The target is a glutaredoxin domain-containing protein from Bacteria candidate phyla, and the sequence used may be just one domain of it. The site is a patch of loops bordered by helices and a strand.

Target sequence: MSKITIYSTATCGYCKMLKSYLQSKDIDYDEKHADQDQKLAEELYEKSGQLGVPFTIIEKEDGTVEKVLGFDRNKINSVLGIA

The binder is a nanobody (VHH), numbered sequentially along its chain rather than by an antibody scheme.

Starting sequence: EVQLVESGGGLVQAGDSLRLSCTASGRSFSDFPTAWFRQAPGKEREFVSVIDLLLDRTDYADSVRGRFSISADSAKNTVYLQMNSLKPEDTAVYYCAVSEIFLSFLPRGPDYYSHWGQGTQVTVSS

A model of the two together, with the target as the first chain:
Amino acid sequence: MSKITIYSTATCGYCKMLKSYLQSKDIDYDEKHADQDQKLAEELYEKSGQLGVPFTIIEKEDGTVEKVLGFDRNKINSVLGIA
Amino acid sequence: EVQLVESGGGLVQAGDSLRLSCTASGRSFSDFPTAWFRQAPGKEREFVSVIDLLLDRTDYADSVRGRFSISADSAKNTVYLQMNSLKPEDTAVYYCAVSEIFLSFLPRGPDYYSHWGQGTQVTVSS
Repeated sequence: MSKITIYSTATCGYCKMLKSYLQSKDIDYDEKHADQDQKLAEELYEKSGQLGVPFTIIEKEDGTVEKVLGFDRNKINSVLGIA
Repeated sequence: EVQLVESGGGLVQAGDSLRLSCTASGRSFSDFPTAWFRQAPGKEREFVSVIDLLLDRTDYADSVRGRFSISADSAKNTVYLQMNSLKPEDTAVYYCAVSEIFLSFLPRGPDYYSHWGQGTQVTVSS
């Protein structure tokens, strides 16, 4: 199973949309609240090069790590194999 | 696929107004943040304005704030840039662009935009 981590903030509309989308597909994820912890905001910047959210890290079973900037439904679907 | 066509450019005098249009074919603009950029001769492409209809947000470069207004007509699949009080420094090729990246902020950098029109020339003489 893929391990999914989403960096988010409380006021982020597209973060809510992404979470709702994944929930509608019965896909579990962990959340890192970048607005509540300065270390998480620094981690977001180090991994994505910017401070916008959502930012999603997908660790596949084969060891592949995919990074998705923003609510990019096409890329999320492609990486996770959602038709 | 998305194809973008700008129109409405022309030669005007300082103080005049112009309205630019960006019409998309293929897919609706309502799903994508849509922006105007401009490029003057010898300069880099610079952000002008952006609209995100899904979250009802707009933003403007400081140099045009208060003079330019971005809007959209979803039924016509068109985004407009109303340019008032034009100045010679507004002379540029104006491009519309769409982003497939939906973020907590409205993107101003051209690297966030995946589809671009061919541009329409705006020339403002003194």

All structures and binding effects described here are computed predictions, not experimental measurements.

The starting design, our first lead, engages the target through two loops. In CDR2, D52, L54 and L55 gather around the target's Y14. In CDR3, residues 101 to 105 lie across the site, with F102 and S104 making backbone hydrogen bonds to the target's F71 and V53. Mutations always refer to the binder.

Trial 1 combines D52K and F102Y. D52 hydrogen-bonds to the target's Y14, while F102 rests against both Y14 and F71. The variant ranks lower than the current lead and has no reliable pose. Lysine cannot accept a hydrogen bond as aspartate can, which may matter, though the tyrosine could share the blame.

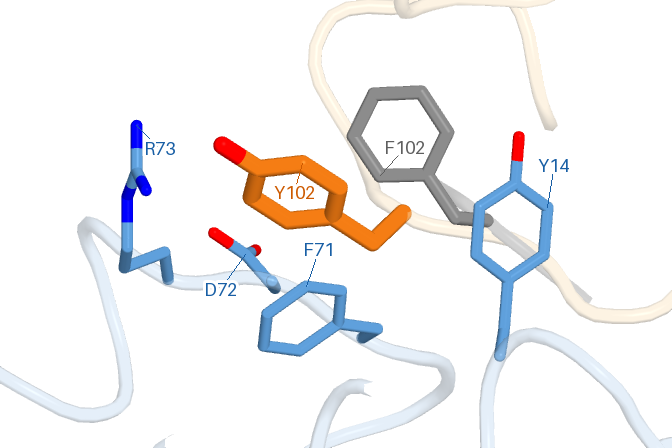
F102Y overlaid on the lead's pose near target Y14, F71, D72 and R73, with the old side chain gray, the new one orange and target residues blue. In every panel, a dashed line is a polar contact in that particular model; the text follows the consensus of the predictions, so the two can differ.

Trial 2 makes F102D and S104R, changing both residues that pair with the target's backbone. The side chain of S104 lies near the target's C12 and V53. The pair is predicted to destabilize the complex, and the binder's placement becomes uncertain. Aspartate offers little surface to aromatic rings, and arginine may be too big for serine's space.

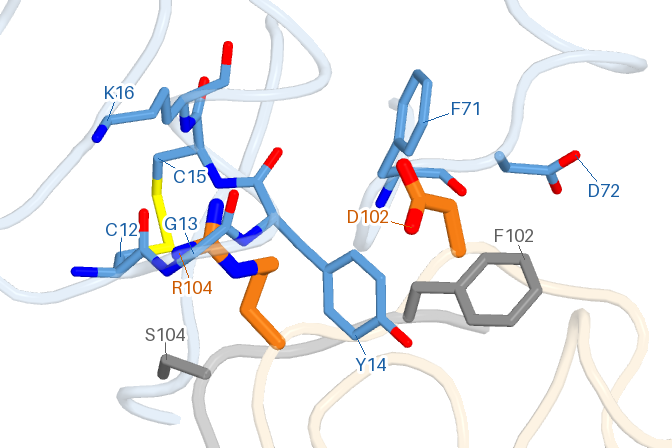
F102D and S104R overlaid on the lead's pose near target C12, Y14 and F71.

Trial 3 brings D52S, R57I, F102M and S104D. It alters both backbone-pairing residues and D52's link to target Y14, a residue that R57 only grazes. This design scores below the current lead. Without a dependable pose, the cost cannot be traced to any one mutation.

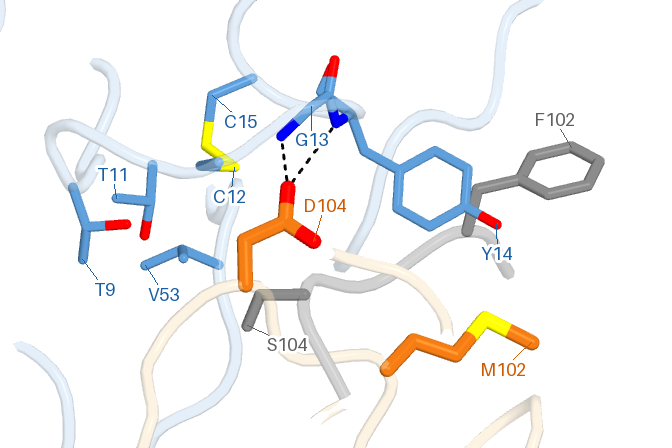
S104D and F102M near target C12, Y14 and V53.

Trial 4 pairs F102K, between the target's Y14 and F71, with D111E, at a position with no lasting contact. The combination is computed to be favorable and becomes the current lead. K102 touches both aromatic residues and keeps the backbone bond to F71. Its hydrocarbon stem probably stands in for the ring while its charge stays exposed. E111 makes no steady contact, but may contribute indirectly.

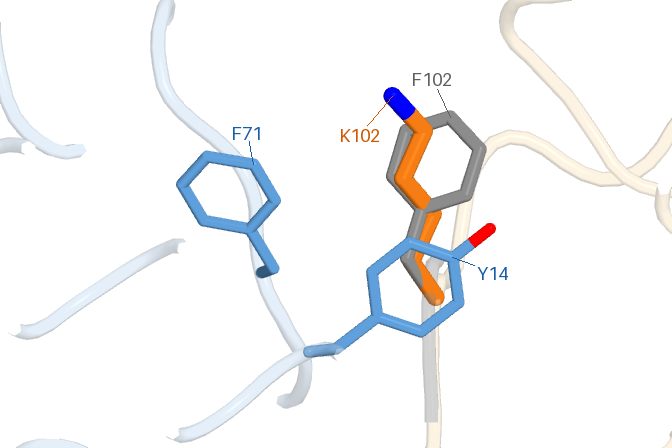
F102K beside target Y14 and F71.

Trial 5 introduces R27K and L55M. R27 has no steady partner, and L55 sits against the target's G13 and Y14. The variant ranks higher, so both mutations are carried forward. M55 keeps the same partners, and K27 still has none. Flexible methionine may fit this helix surface better, although the contacts do not settle the cause.

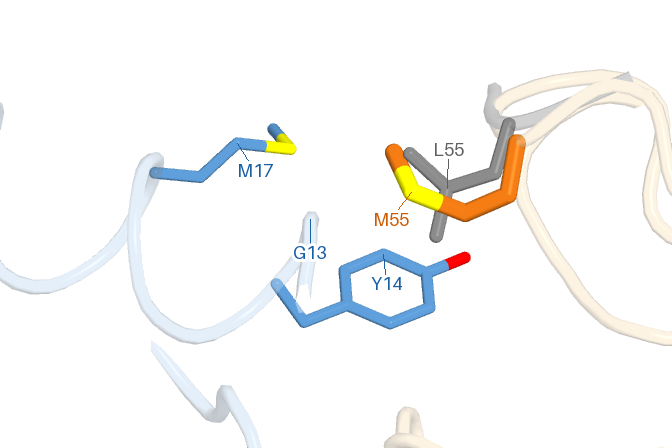
L55M beside target G13, Y14 and M17.

Trial 6 tests D31Q, D52Y, L54E and I101T. D31 makes no lasting contact, D52 bonds to target Y14, L54 now touches target Y14 and M17, and I101 brushes target L69. The set is predicted to destabilize the complex greatly, leaving no trustworthy pose. A bulky ring at 52 and a charge at the hydrophobic position 54 are plausible causes.

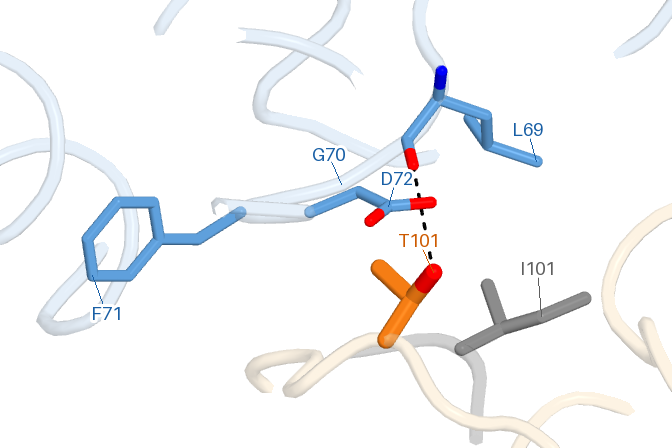
I101T near target L69, G70, F71 and D72.

Trial 7 makes M55I, R57E, K102R and F105L. M55, R57 and K102 all border the target's Y14, and F105 covers the target's G52. The design scores far below the current lead. R102 and L105 keep their predecessors' contacts, but I55 loses target G13, E57 has no steady partner, and S104 slips off target C12. Several small losses of fit may add up.

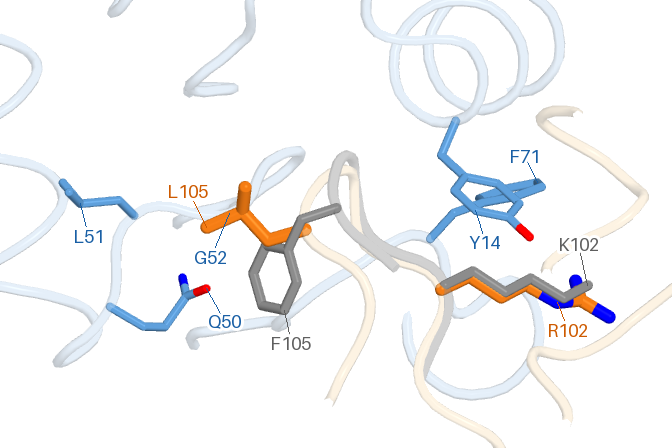
K102R and F105L near target Y14, G52 and F71.

Trial 8 combines R57W, I101V, S104G and F105Y. The first two positions lightly touch target Y14 and L69, while S104 bonds to target V53 and F105 lies on target G52. The result is computed to be strongly unfavorable, and the pose is unresolved. Glycine lacks serine's hydroxyl and may loosen the loop, but it is only one suspect.

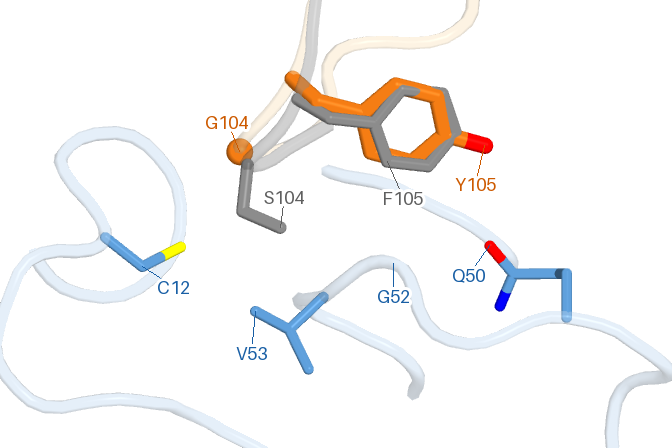
S104G and F105Y near target C12, Q50, G52 and V53.

Trial 9 makes D31G and R57V. D31 has no steady contact, and R57 merely skims the target's Y14. The variant ranks far lower, with no reliable pose. Contacts do not explain this, though these residues might help shape the binder's loops.

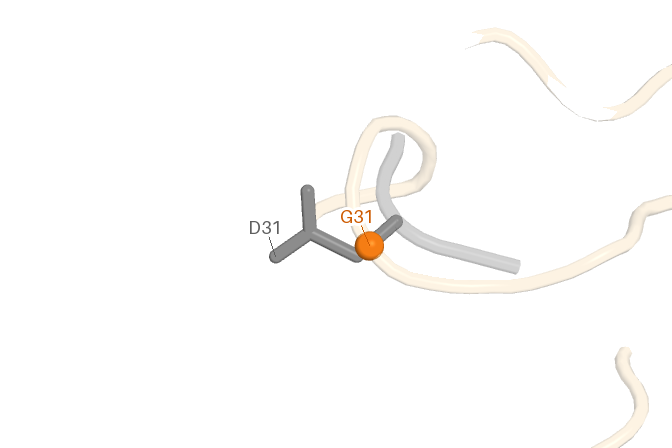
D31G, with no target residue close enough to be drawn.

Trial 10 pairs L103M with S104D. L103 spans the target's G52, V53, L69 and G70, and S104 sits by target C12 and V53. The design scores about level with the current lead, which stays. M103 gives up G70, while D104 preserves serine's contacts, including the hydrogen bonds to V53. Position 104 thus seems able to hold another small polar residue, at least alongside M103.

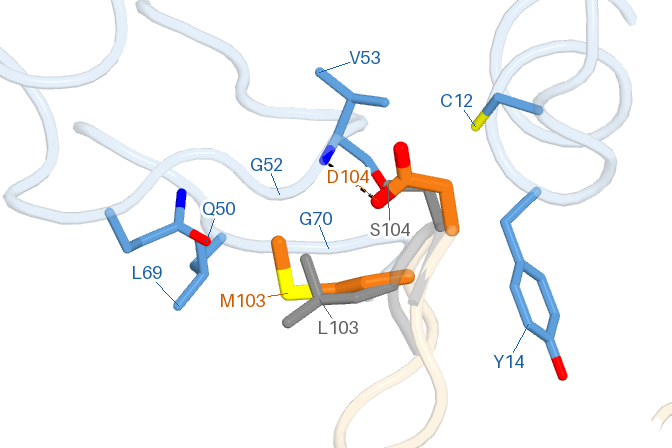
L103M and S104D near target C12, G52, V53 and L69.

Trial 11 brings P33L, E100P, L103M and F105V. P33 and E100 have no steady partners, L103 lies between target V53 and L69, and F105 covers target G52. Together they are predicted to stabilize the complex greatly, and all four enter the current lead.

P100 now rests against the target's D72, and L33 grazes target Y14. M103 shifts to target Q50, G52 and L69, V105 stays on G52, and the binder's Y112 gains L69. Meanwhile K102 stops packing against target F71 and S104 against target C12, but their backbone bonds survive. Proline may stiffen CDR3 and remove an acid from the vicinity of D72, though no single mutation can be credited.

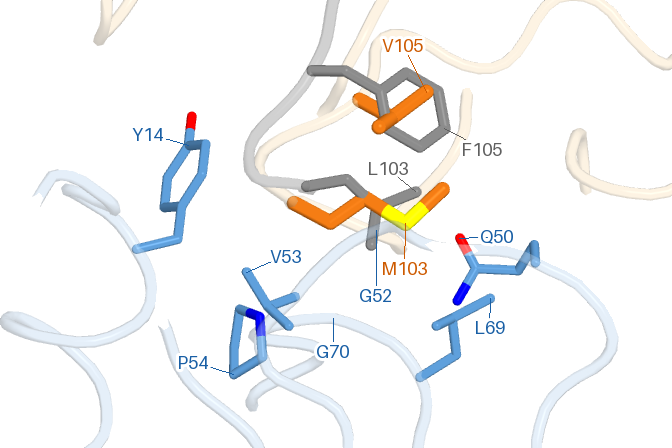
L103M and F105V near target Q50, G52, V53 and L69.

Trial 12 tests M55L, K102F, M103G and V105F. M55 and K102 flank the target's Y14, M103 reaches target Q50, G52 and L69, and V105 touches G52. The variant scores far below the current lead. F102 and F105 keep the existing contacts, but G103 only skims the surface, L55 misses target G13, and L54 loses target M17. Removing the side chain at 103 probably leaves a gap.

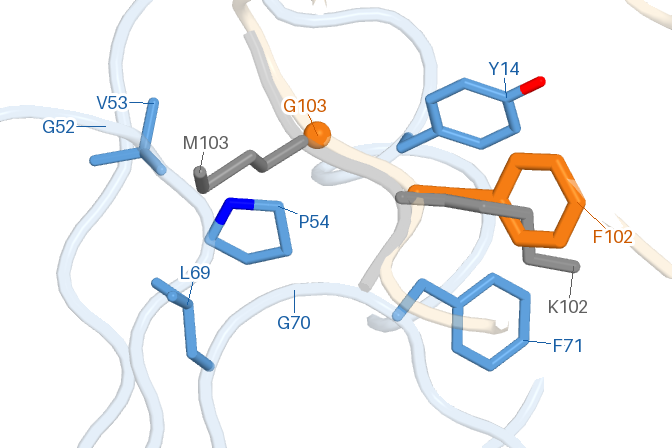
M103G and K102F near target Y14, G52, L69 and F71.

Trial 13 makes D52A and L54Y. Both original residues touch the target's Y14, and L54 also meets target M17. The pair is computed to be highly unfavorable and yields no dependable pose. Alanine cannot make aspartate's hydrogen bond, and tyrosine may crowd the helix.

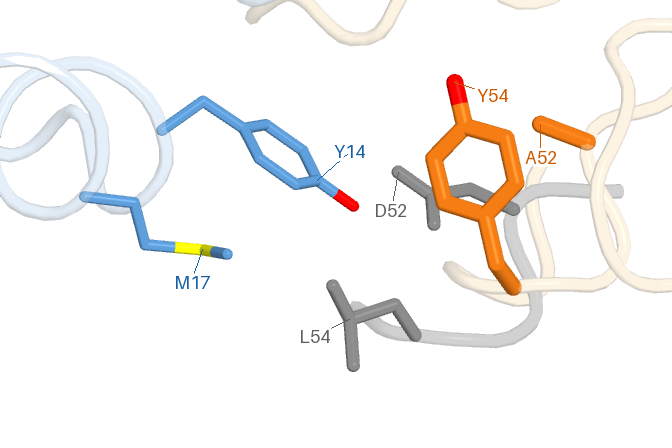
L54Y and D52A beside target Y14 and M17.

Trial 14 restores starting residues through M55L, P100E, K102F and M103L. The outgoing residues touch the target's G13, Y14, Q50, G52, L69 and D72. This design ranks far lower. E100 lies close to target D72, where like charges should repel, and the contacts of 55 with target G13 and 54 with target M17 disappear. F102 and L103 regain their original partners, apparently without making up the loss.

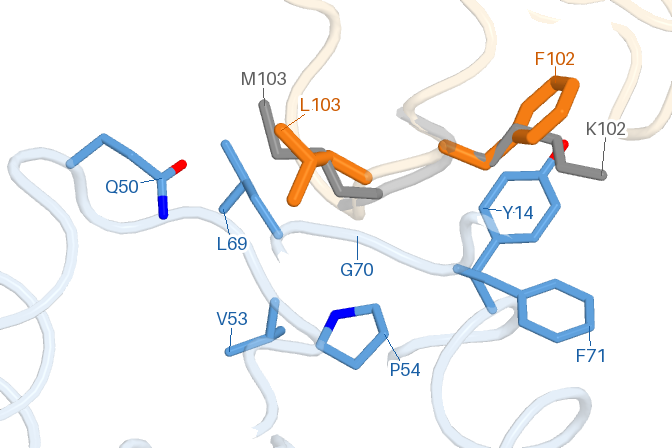
M103L and K102F near target Y14, V53, L69 and F71.

Trial 15 pairs D52N, at the hydrogen bond to target Y14, with L54S, at the contact with target Y14 and M17. The mutations are predicted to destabilize the complex severely, and placement is uncertain. Asparagine may be a weaker acceptor than aspartate, and serine offers little hydrophobic surface.

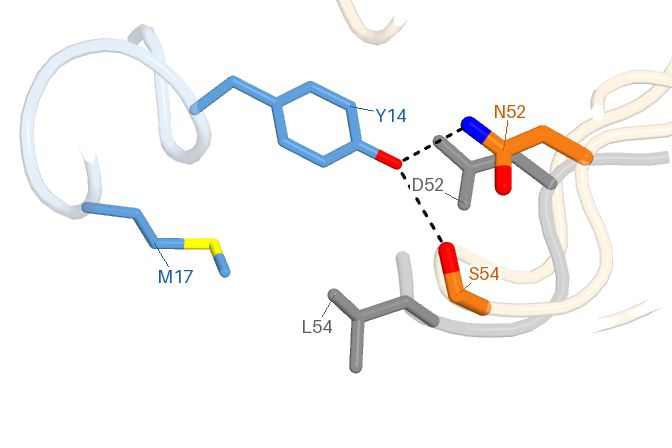
L54S and D52N beside target Y14 and M17.

Trial 16 combines L33D, K102I, S104R and V105I. L33 grazes target Y14, K102 and S104 bond to the target's backbone, and V105 lies on target G52. The variant scores far below the current lead, with no reliable pose. As in trial 2, arginine may overfill position 104, although it again has company.

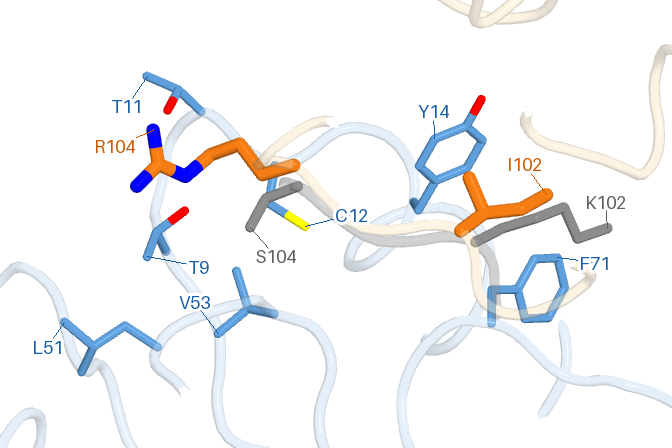
S104R and K102I near target C12, Y14, V53 and F71.

Trial 17 makes M55L, I101T, K102F and M103L. M55 and K102 touch target Y14, while I101 and M103 share target L69. The set is computed to be strongly unfavorable. T101 trades L69 for target G70 and a hydrogen bond to target D72, but V105 loses target G52. As in trials 12 and 14, which share M55L and K102F, the contacts with target G13 and M17 go too. The new bond seemingly cannot repay the lost packing.

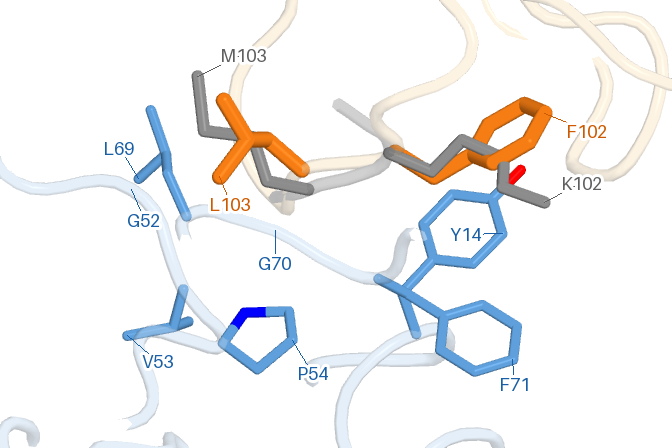
M103L and K102F near target Y14, G52, L69 and F71.

Trial 18 pairs D52K and S104G, at residues that hydrogen-bond to the target's Y14 and V53. The design ranks far lower and has no trustworthy pose. Giving up both polar side-chain anchors is a likely reason.

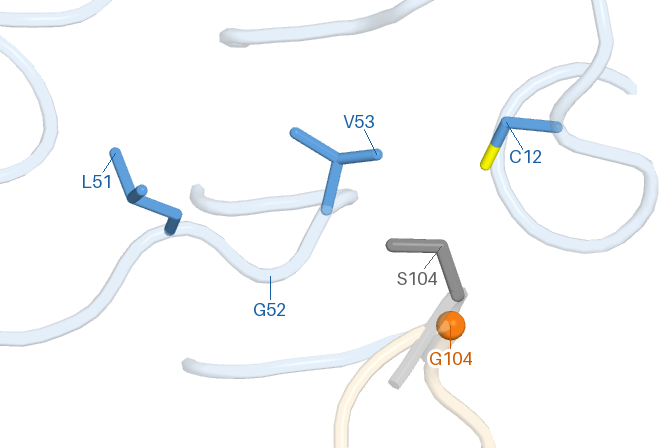
S104G near target C12, L51, G52 and V53.

The best design overall comes from trial 11. It carries R27K, P33L, L55M, E100P, F102K, L103M, F105V and D111E, ranks far higher than the start, and has a confidently predicted interface.

Final sequence: EVQLVESGGGLVQAGDSLRLSCTASGKSFSDFLTAWFRQAPGKEREFVSVIDLLMDRTDYADSVRGRFSISADSAKNTVYLQMNSLKPEDTAVYYCAVSPIKMSVLPRGPEYYSHWGQGTQVTVSS

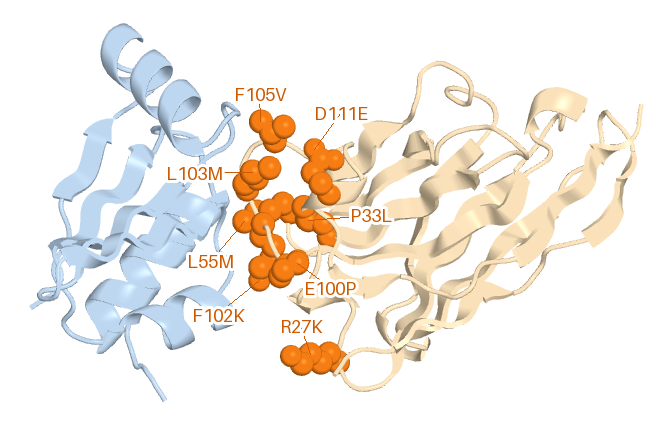
The final complex, with the target pale blue, the binder pale orange and the side chains that differ from the start as orange spheres.

Because every trial changes several residues, lessons about single positions remain inferences. Around the target's Y14, the predictions favor aspartate at binder position 52 as a hydrogen-bond partner, with leucine at 54 and methionine at 55 covering the neighboring helix surface. Every variant that replaces D52 or L54 ranks lower, as does every one that replaces the peripheral R57.

In CDR3, the predictions favor keeping the backbone bonds from 102 to target F71 and from 104 to target V53, with lysine at 102 and a small polar residue at 104. They also favor nonpolar side chains nearby: proline at 100 against target D72, isoleucine at 101 and methionine at 103 on target L69, joined by Y112, and valine at 105 over target G52. They argue against an acid at 100, glycine at 103 or 104, arginine at 104, and trading hydrophobic packing for a lone hydrogen bond.